# Reading the interface between a minibinder and uS19

The surface this binder covers on small ribosomal subunit protein uS19 is made largely of loops and an adjoining helix, with arginines and lysines scattered around a few aromatic rings. The binder is a helical protein of 84 residues.

Target sequence: MPRSLKKGPFVDDHLIKKVDTQNEAGTKNVIKTWSRRSMIVPAMLGHTIAVHNGKTHIPVFVTESMVGHKLGEFSPTRTFRGHVKDDRKSKRR

Starting binder: MTKEELKQKLADIGDEVEDHAEEAGGDDKEALEDVAEILEAFLDAEPEDYEDIYLSFVSRAKRYEVLGPYVDKVEEYYKALMAQ

Predicted complex (target, then binder):
């Protein structure tokens, strides 16, 4: 892609290392992470990633439709904060 | 300082970060909000998770200059926490 996203999709190094290790071993153990901002990439397909939501880790089984989204989109926070923006949502802007 | 006090200090920095996010915009705002949540996670964390939480902060601080003011204080409390 000629327009490289230098600050584009974020994938936490220690998360992707865990995923790669399991792909090499052929295992699908649950991977616990606090990296809600990491983008879901094809390497993660078929894994269950337990994503922290502020209180607990929510298991997310990664499917093809999720690729390109952030892990946190599938682990919504349980506690409503008084600083949450309007329907433009997710603290964009 | 006790472990619980150190965890509270890290979460307190998260509150400062969230207040900062209210005045920020764009990618900086998103990064600040993300870090505020990460630092709050220390309150309920087990000792085996402390390093993963800290590394999540560090990876964002390396990427977003707006987090620079918090780096030294977070590192100070994290090191004190791990020394317990």
């Amino acid at each position: 892609m000629p327009r490289s996203l230098k600050k584009g999709p974020f994938v936490d190094d220690h998360l992707i290392k865990k995923v790669d290790t399991q792909n090499e071993a052929g295992t699908k153990n649950v991977i616990k992470t606090w990296s809600r901002r990491s983008m879901i990439v094809p390497a993660m397909l078929g894994h269950t990633i337990a994503v922290h939501n502020g209180k607990t880790h929510i298991p997310v089984f990664v499917t093809e439709s999720m690729v390109g989204h952030k892990l946190g989109e599938f682990s919504p926070t349980r506690t409503f904060r008084g600083h949450v923006k309007d329907d433009r949502k997710s603290k964009r802007r | 300082m006790t472990k619980e006090e150190l965890k509270q200090k890290l979460a307190d920095i998260g509150d400062e970060v969230e207040d900062h996010a209210e005045e920020a915009g764009g990618d900086d705002k998103e990064a600040l909000e993300d870090v505020a949540e990460i630092l709050e996670a220390f309150l309920d964390a087990e000792p085996e998770d402390y390093e993963d939480i800290y590394l999540s902060f560090v990876s964002r601080a390396k990427r977003y200059e707006v987090l620079g003011p918090y780096v030294d204080k977070v590192e100070e409390y994290y090191k004190a926490l791990m020394a317990q």

Every structure and binding outcome here is a computed prediction, not a measurement. Each mutant of the binder is built on the running best, initially the starting design, and compared with it.

## The binder's second and third helices

What happens with D to H at position 34 and E to D at position 48? The mutant scores below the running best. Binder D34 lay against target R37, E48 had no lasting partner, and now the binder cannot be placed reliably. Removing an acid beside an arginine is a plausible cause, though this pair cannot establish it.

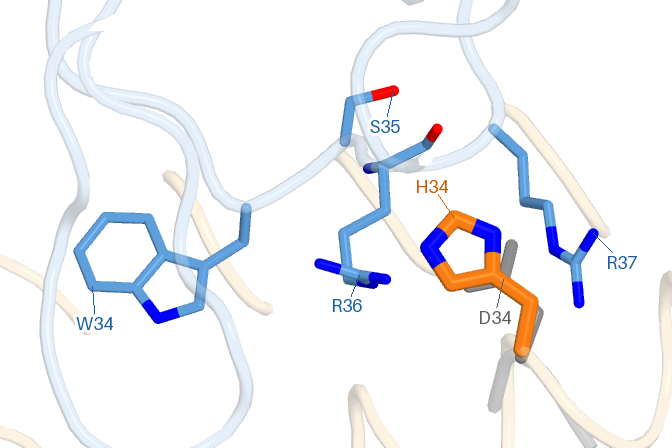
D to H at position 34 near target W34, S35, R36 and R37, with the old side chain gray, the new one orange and target residues blue. Each close-up shows one of several predicted models, with close polar atoms joined by dashes; the text follows the consensus of the predictions, so the two can differ.

How about S to N at position 56 with R to D at position 63? The result is roughly a tie. Binder N56 rests on target W34 and hydrogen-bonds to its backbone, while position 63 exchanges contact with target F10 for a salt bridge to R37. The binder shifts, its S59 and R60 reaching that arginine as its E30 and Y64 lose their bonds to it, so the changes may cancel.

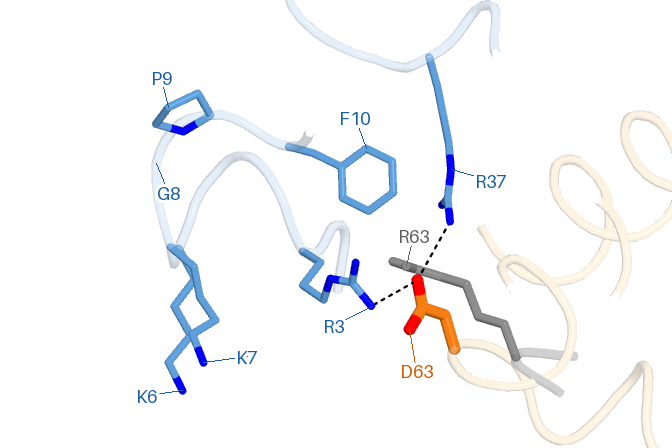
R to D at position 63, with target K7, F10 and R37.

Where do E to Q at position 33 and D to I at position 34 lead? To a predicted loss, with no dependable pose. Binder E33 had no regular contact, whereas D34 touched target R37. Both replacements tried at position 34 remove negative charge near that arginine, but neither is tested alone.

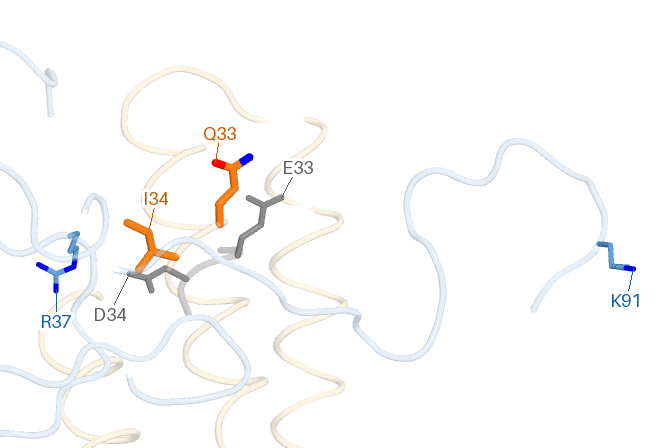
E to Q at position 33 and D to I at position 34, with target R37 and K91.

What if two acids are shortened, E to D at positions 37 and 48? This mutant scores level with the running best. Binder position 37 only grazes the target before and after, and position 48 stays unengaged. That makes position 34 the likelier culprit in the first mutant.

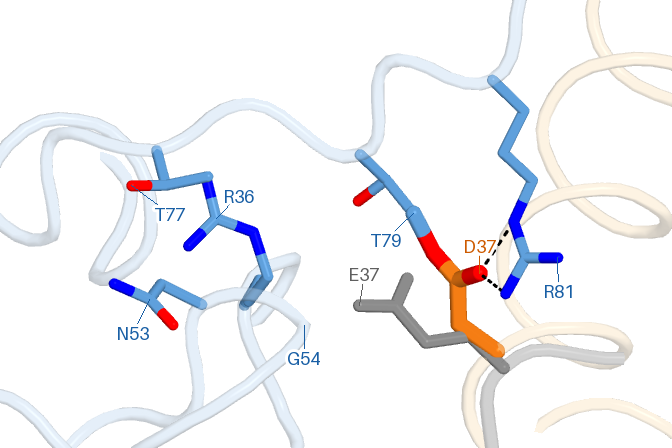
E to D at position 37, with target R36, N53, G54, T77 and R81.

And E to L at position 22, in the first helix, with D to P at position 49? A predicted loss follows, and the pose becomes uncertain. Binder E22 had no stable partner, but D49 formed a salt bridge with target K32 and leaned on W34. Proline cannot make that bridge and constrains the backbone, either of which could contribute.

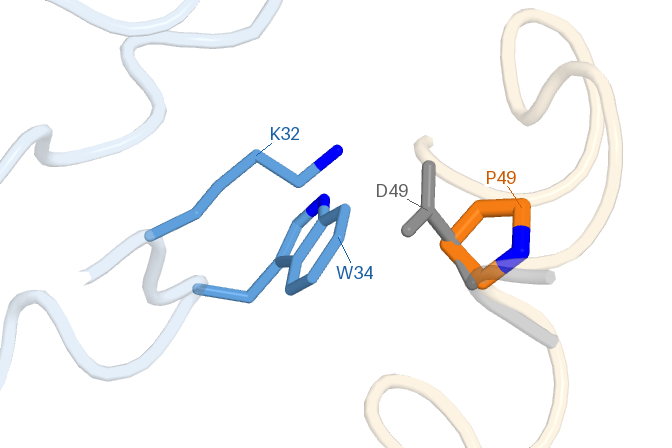
D to P at position 49, with the mutant overlaid on the earlier pose beside target K32 and W34.

Does E to L at position 40 matter? The prediction hardly moves. Leucine settles against target R88 where glutamate had no persistent contact, and binder S56 gains a hydrogen bond to target H14. Extra contacts do not automatically improve a design.

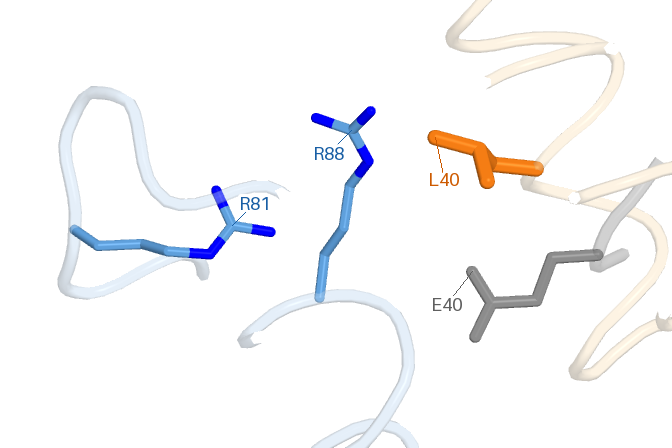
E to L at position 40, with target R81 and R88.

What comes of E to D at position 30 with E to N at position 37? Neither gain nor loss is predicted. Binder E30 formed salt bridges with target R37 and K70; in the shifted pose, D30 merely brushes the arginine, and position 37 loses its faint contacts. The contacts do not explain why losing those bridges costs so little.

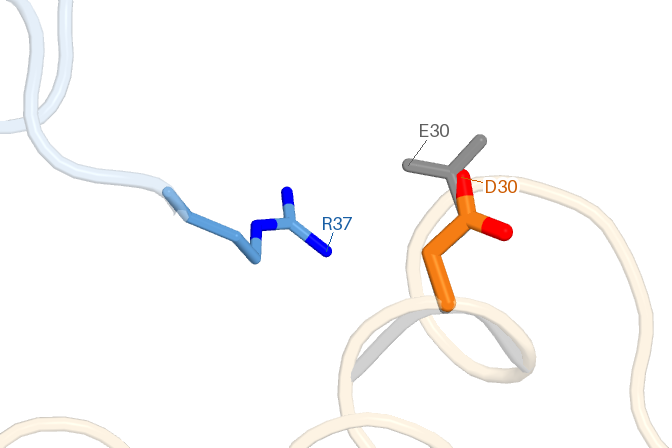
E to D at position 30 beside target R37, with the old binder overlaid on the new pose.

## Around the target's tryptophan

How does I to K at position 53 fare? It scores below the running best. Binder I53 sat against target W34, and with lysine no convincing complex emerges. The likely problem is putting a charge where a branched hydrocarbon covered the ring.

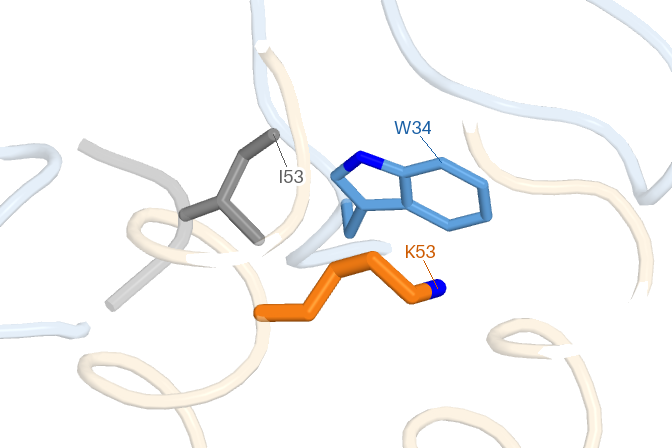
I to K at position 53, beside target W34.

And I to L at position 53? The two designs come out about even. Leucine keeps the contact with target W34, which suggests that hydrophobic character matters more here than the exact branching.

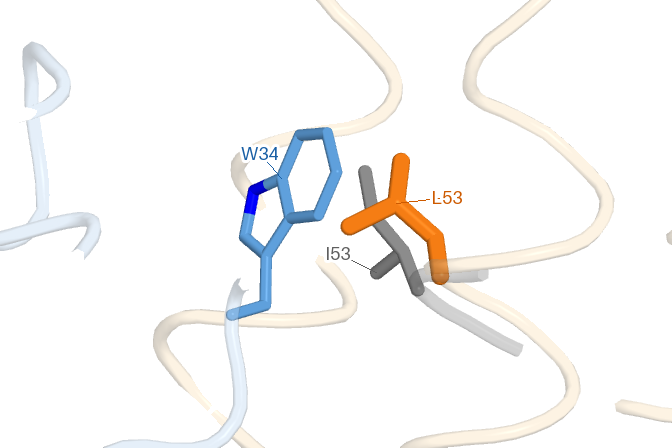
I to L at position 53, beside target W34.

## The target's loops

What does E to D at position 37 do alone? It leaves the prediction essentially unchanged. The shorter acid gives up glancing contacts, including one with target R36, while the binder shifts and its S56 hydrogen-bonds to target H14. The starting design is still the running best.

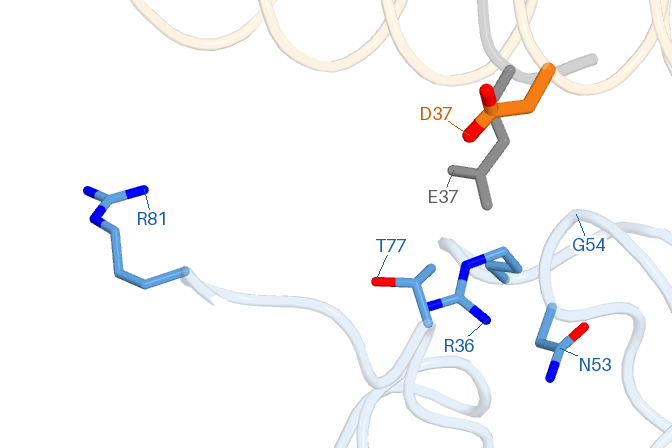
E to D at position 37, with target R36, N53, G54, T77 and R81.

What about Y to D at position 64, in a binder loop? This brings a large predicted gain and becomes the running best. The tyrosine lay against target R37 and hydrogen-bonded to it; aspartate instead forms a salt bridge with target K7. The binder repositions, its E33 and E37 both pair with target R37, and its S56 hydrogen-bonds to target D12. The substitution probably helps both by adding a charge pair and by freeing the arginine for acids already present.

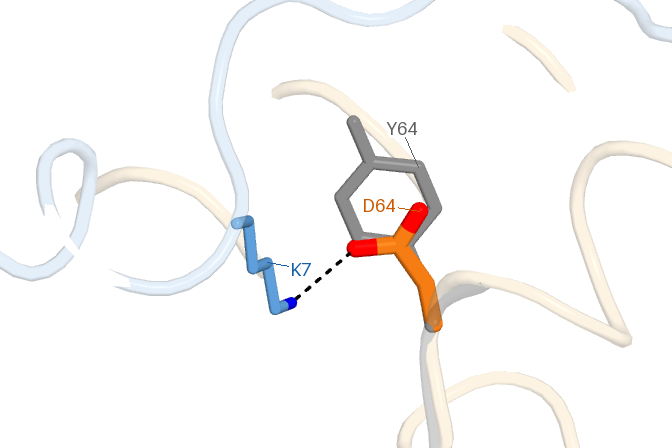
Y to D at position 64 beside target K7, with the old binder overlaid on the new pose.

With binder D64 carried forward, what follows from E to F at position 16 and R to M at position 60? The mutant scores lower. Position 16 stays out of the interface, while position 60 moves from target F10 to R37. In the altered pose, binder S59 meets target F10 and binder D64 pairs with target R37, but binder E30 and E33 lose their bridges to that arginine, apparently a poor exchange.

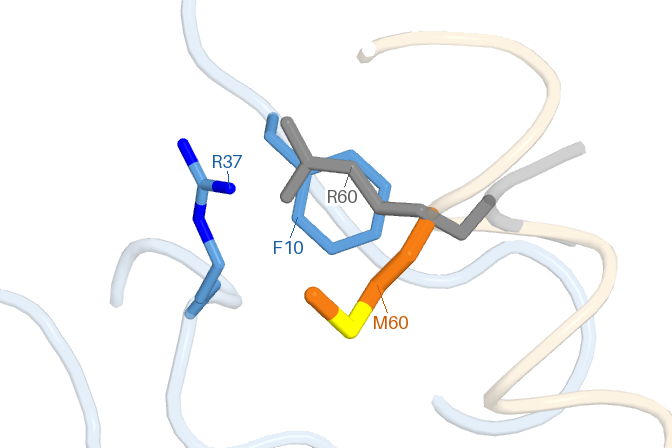
R to M at position 60, with target F10 and R37.

How is E to W at position 30 received? With a predicted loss. Tryptophan lies against target R37 and K70, and its backbone hydrogen-bonds to the arginine, but glutamate's salt bridges to both are gone. In this pose, bulk seems an inadequate replacement for charge pairing, although the starting design tolerated losing those bridges.

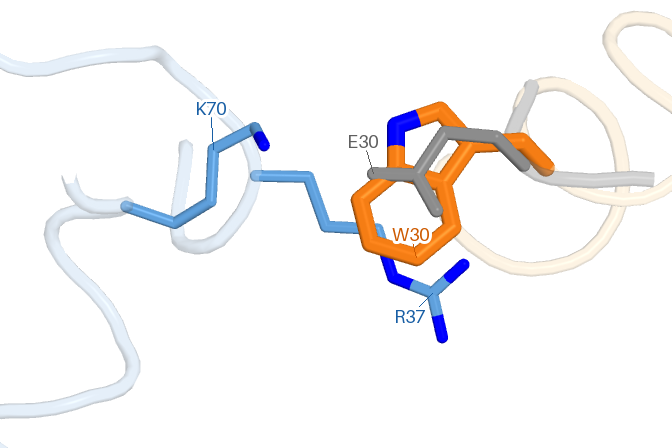
E to W at position 30, with target R37 and K70.

What would A to Y at position 41 do? It scores far below the running best. Alanine skimmed target W34 and H52, whereas tyrosine presses against both and against G54. Meanwhile, binder E30 and E33 lose their salt bridges to target R37, suggesting that accommodating the ring disturbs more valuable contacts along the helix.

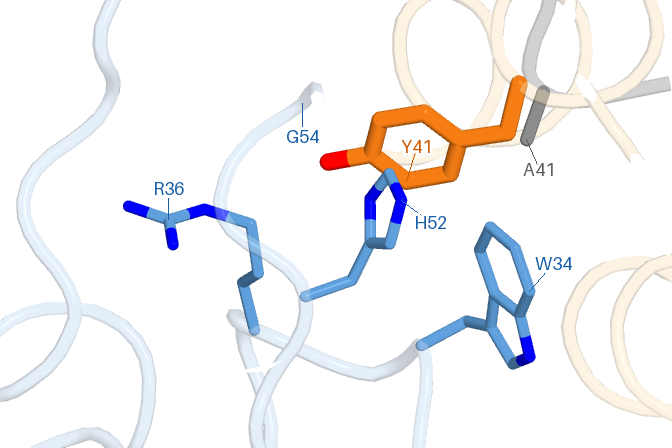
A to Y at position 41, with target W34, R36, H52 and G54.

## Across the binder's helical face

What if E to W at position 30 is combined with I to K at position 53? The predicted loss is large, and no trustworthy pose remains. Binder E30 had paired with target R37 and K70, and binder I53 had covered target W34. Each substitution was unfavorable separately, so the pair plausibly weakens two anchors at once.

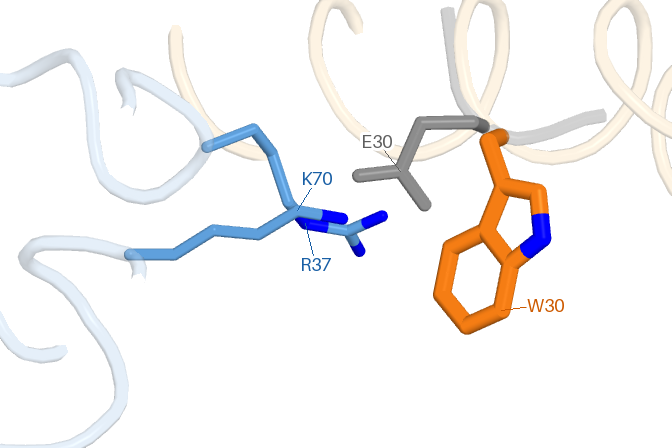
E to W at position 30, with the mutant overlaid on the earlier pose beside target R37 and K70.

Where do L to M at position 55 and S to T at position 56 land? Above the running best, and both are carried forward. Methionine preserves leucine's contact with target H14. Threonine, with its extra methyl group, trades serine's hydrogen bond to target D12 for packing against target W34 and S35, and binder S59 gains a hydrogen bond to the backbone of target H14. The helix may fit more snugly, though neither substitution can take the credit alone.

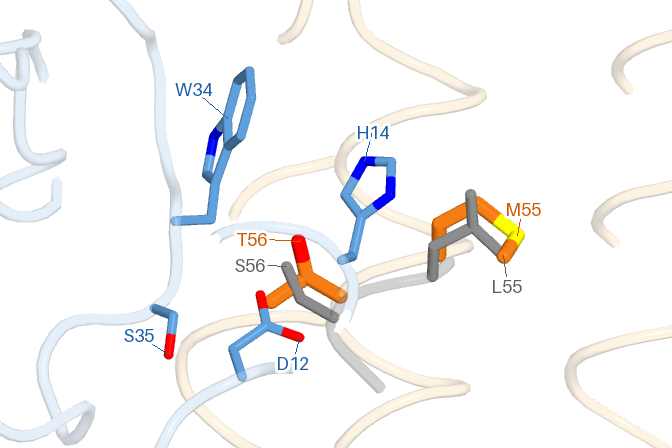
L to M at position 55 and S to T at position 56, with target D12, H14, W34 and S35.

How do E to D at position 30 and R to Y at position 60 compare? Together they score far below the running best. Binder D30 loses hold of target R37 and K70, while binder Y60 keeps target F10 and adds S35 and R37, including a hydrogen bond to the arginine's backbone. Binder D64 also pairs with that arginine, but binder D15, E33 and E37 lose bridges to target R88, R37 and R36, respectively. The disrupted charge network probably outweighs the additions. Since aspartate at position 30 was tolerated earlier, it cannot simply take the blame.

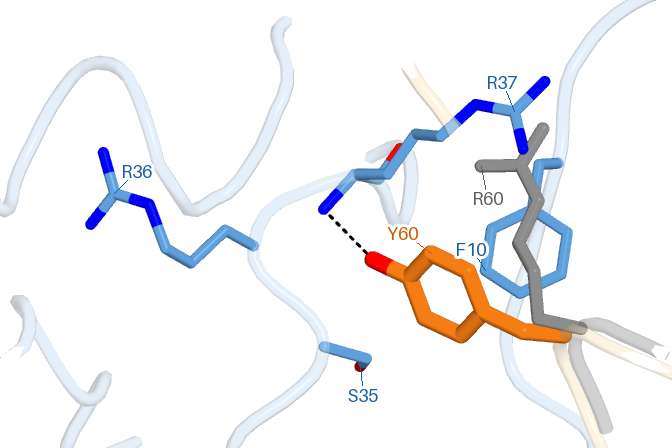
R to Y at position 60, with target F10, S35, R36 and R37.

## The whole interface

The best design overall scores far above the start and carries L to M at position 55, S to T at position 56 and Y to D at position 64.

Final binder: MTKEELKQKLADIGDEVEDHAEEAGGDDKEALEDVAEILEAFLDAEPEDYEDIYMTFVSRAKRDEVLGPYVDKVEEYYKALMAQ

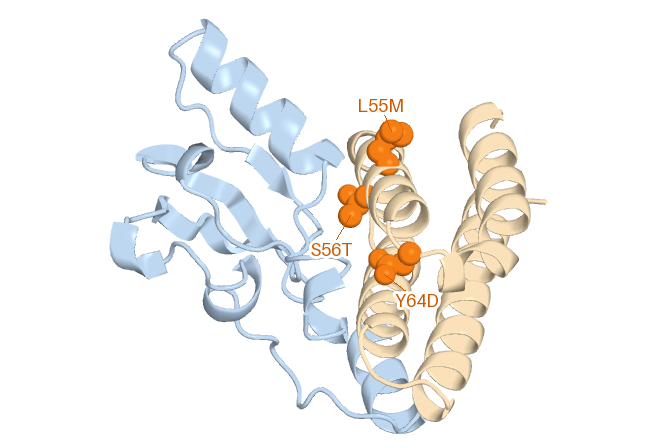
The final complex, with the target pale blue, the binder pale orange and side chains that differ from the start as orange spheres.

So what does uS19 want from a binder? The predictions favor acids placed within reach of its basic side chains. In the confidently modelled final interface, binder E30, E33 and E37 converge on target R37, with binder D34 alongside. Binder D64, the clearest single improvement, pairs with target K7. Binder D49 and D52 meet target K32 and K18, and binder D15, E18 and E40 gather around target R88.

At the target's rings, the predictions favor moderately sized packing groups: isoleucine or leucine at binder position 53 against target W34, and the binder pair M55 and T56 against target H14 and W34. The long side chains of binder R60 and R63 cover target F10.

They disfavor lysine at position 53, bulky aromatics at positions 30 and 41, and the combinations that replaced binder D34, D49 or R60. Above all, they caution against adding local contacts at the expense of the salt bridges around target R37.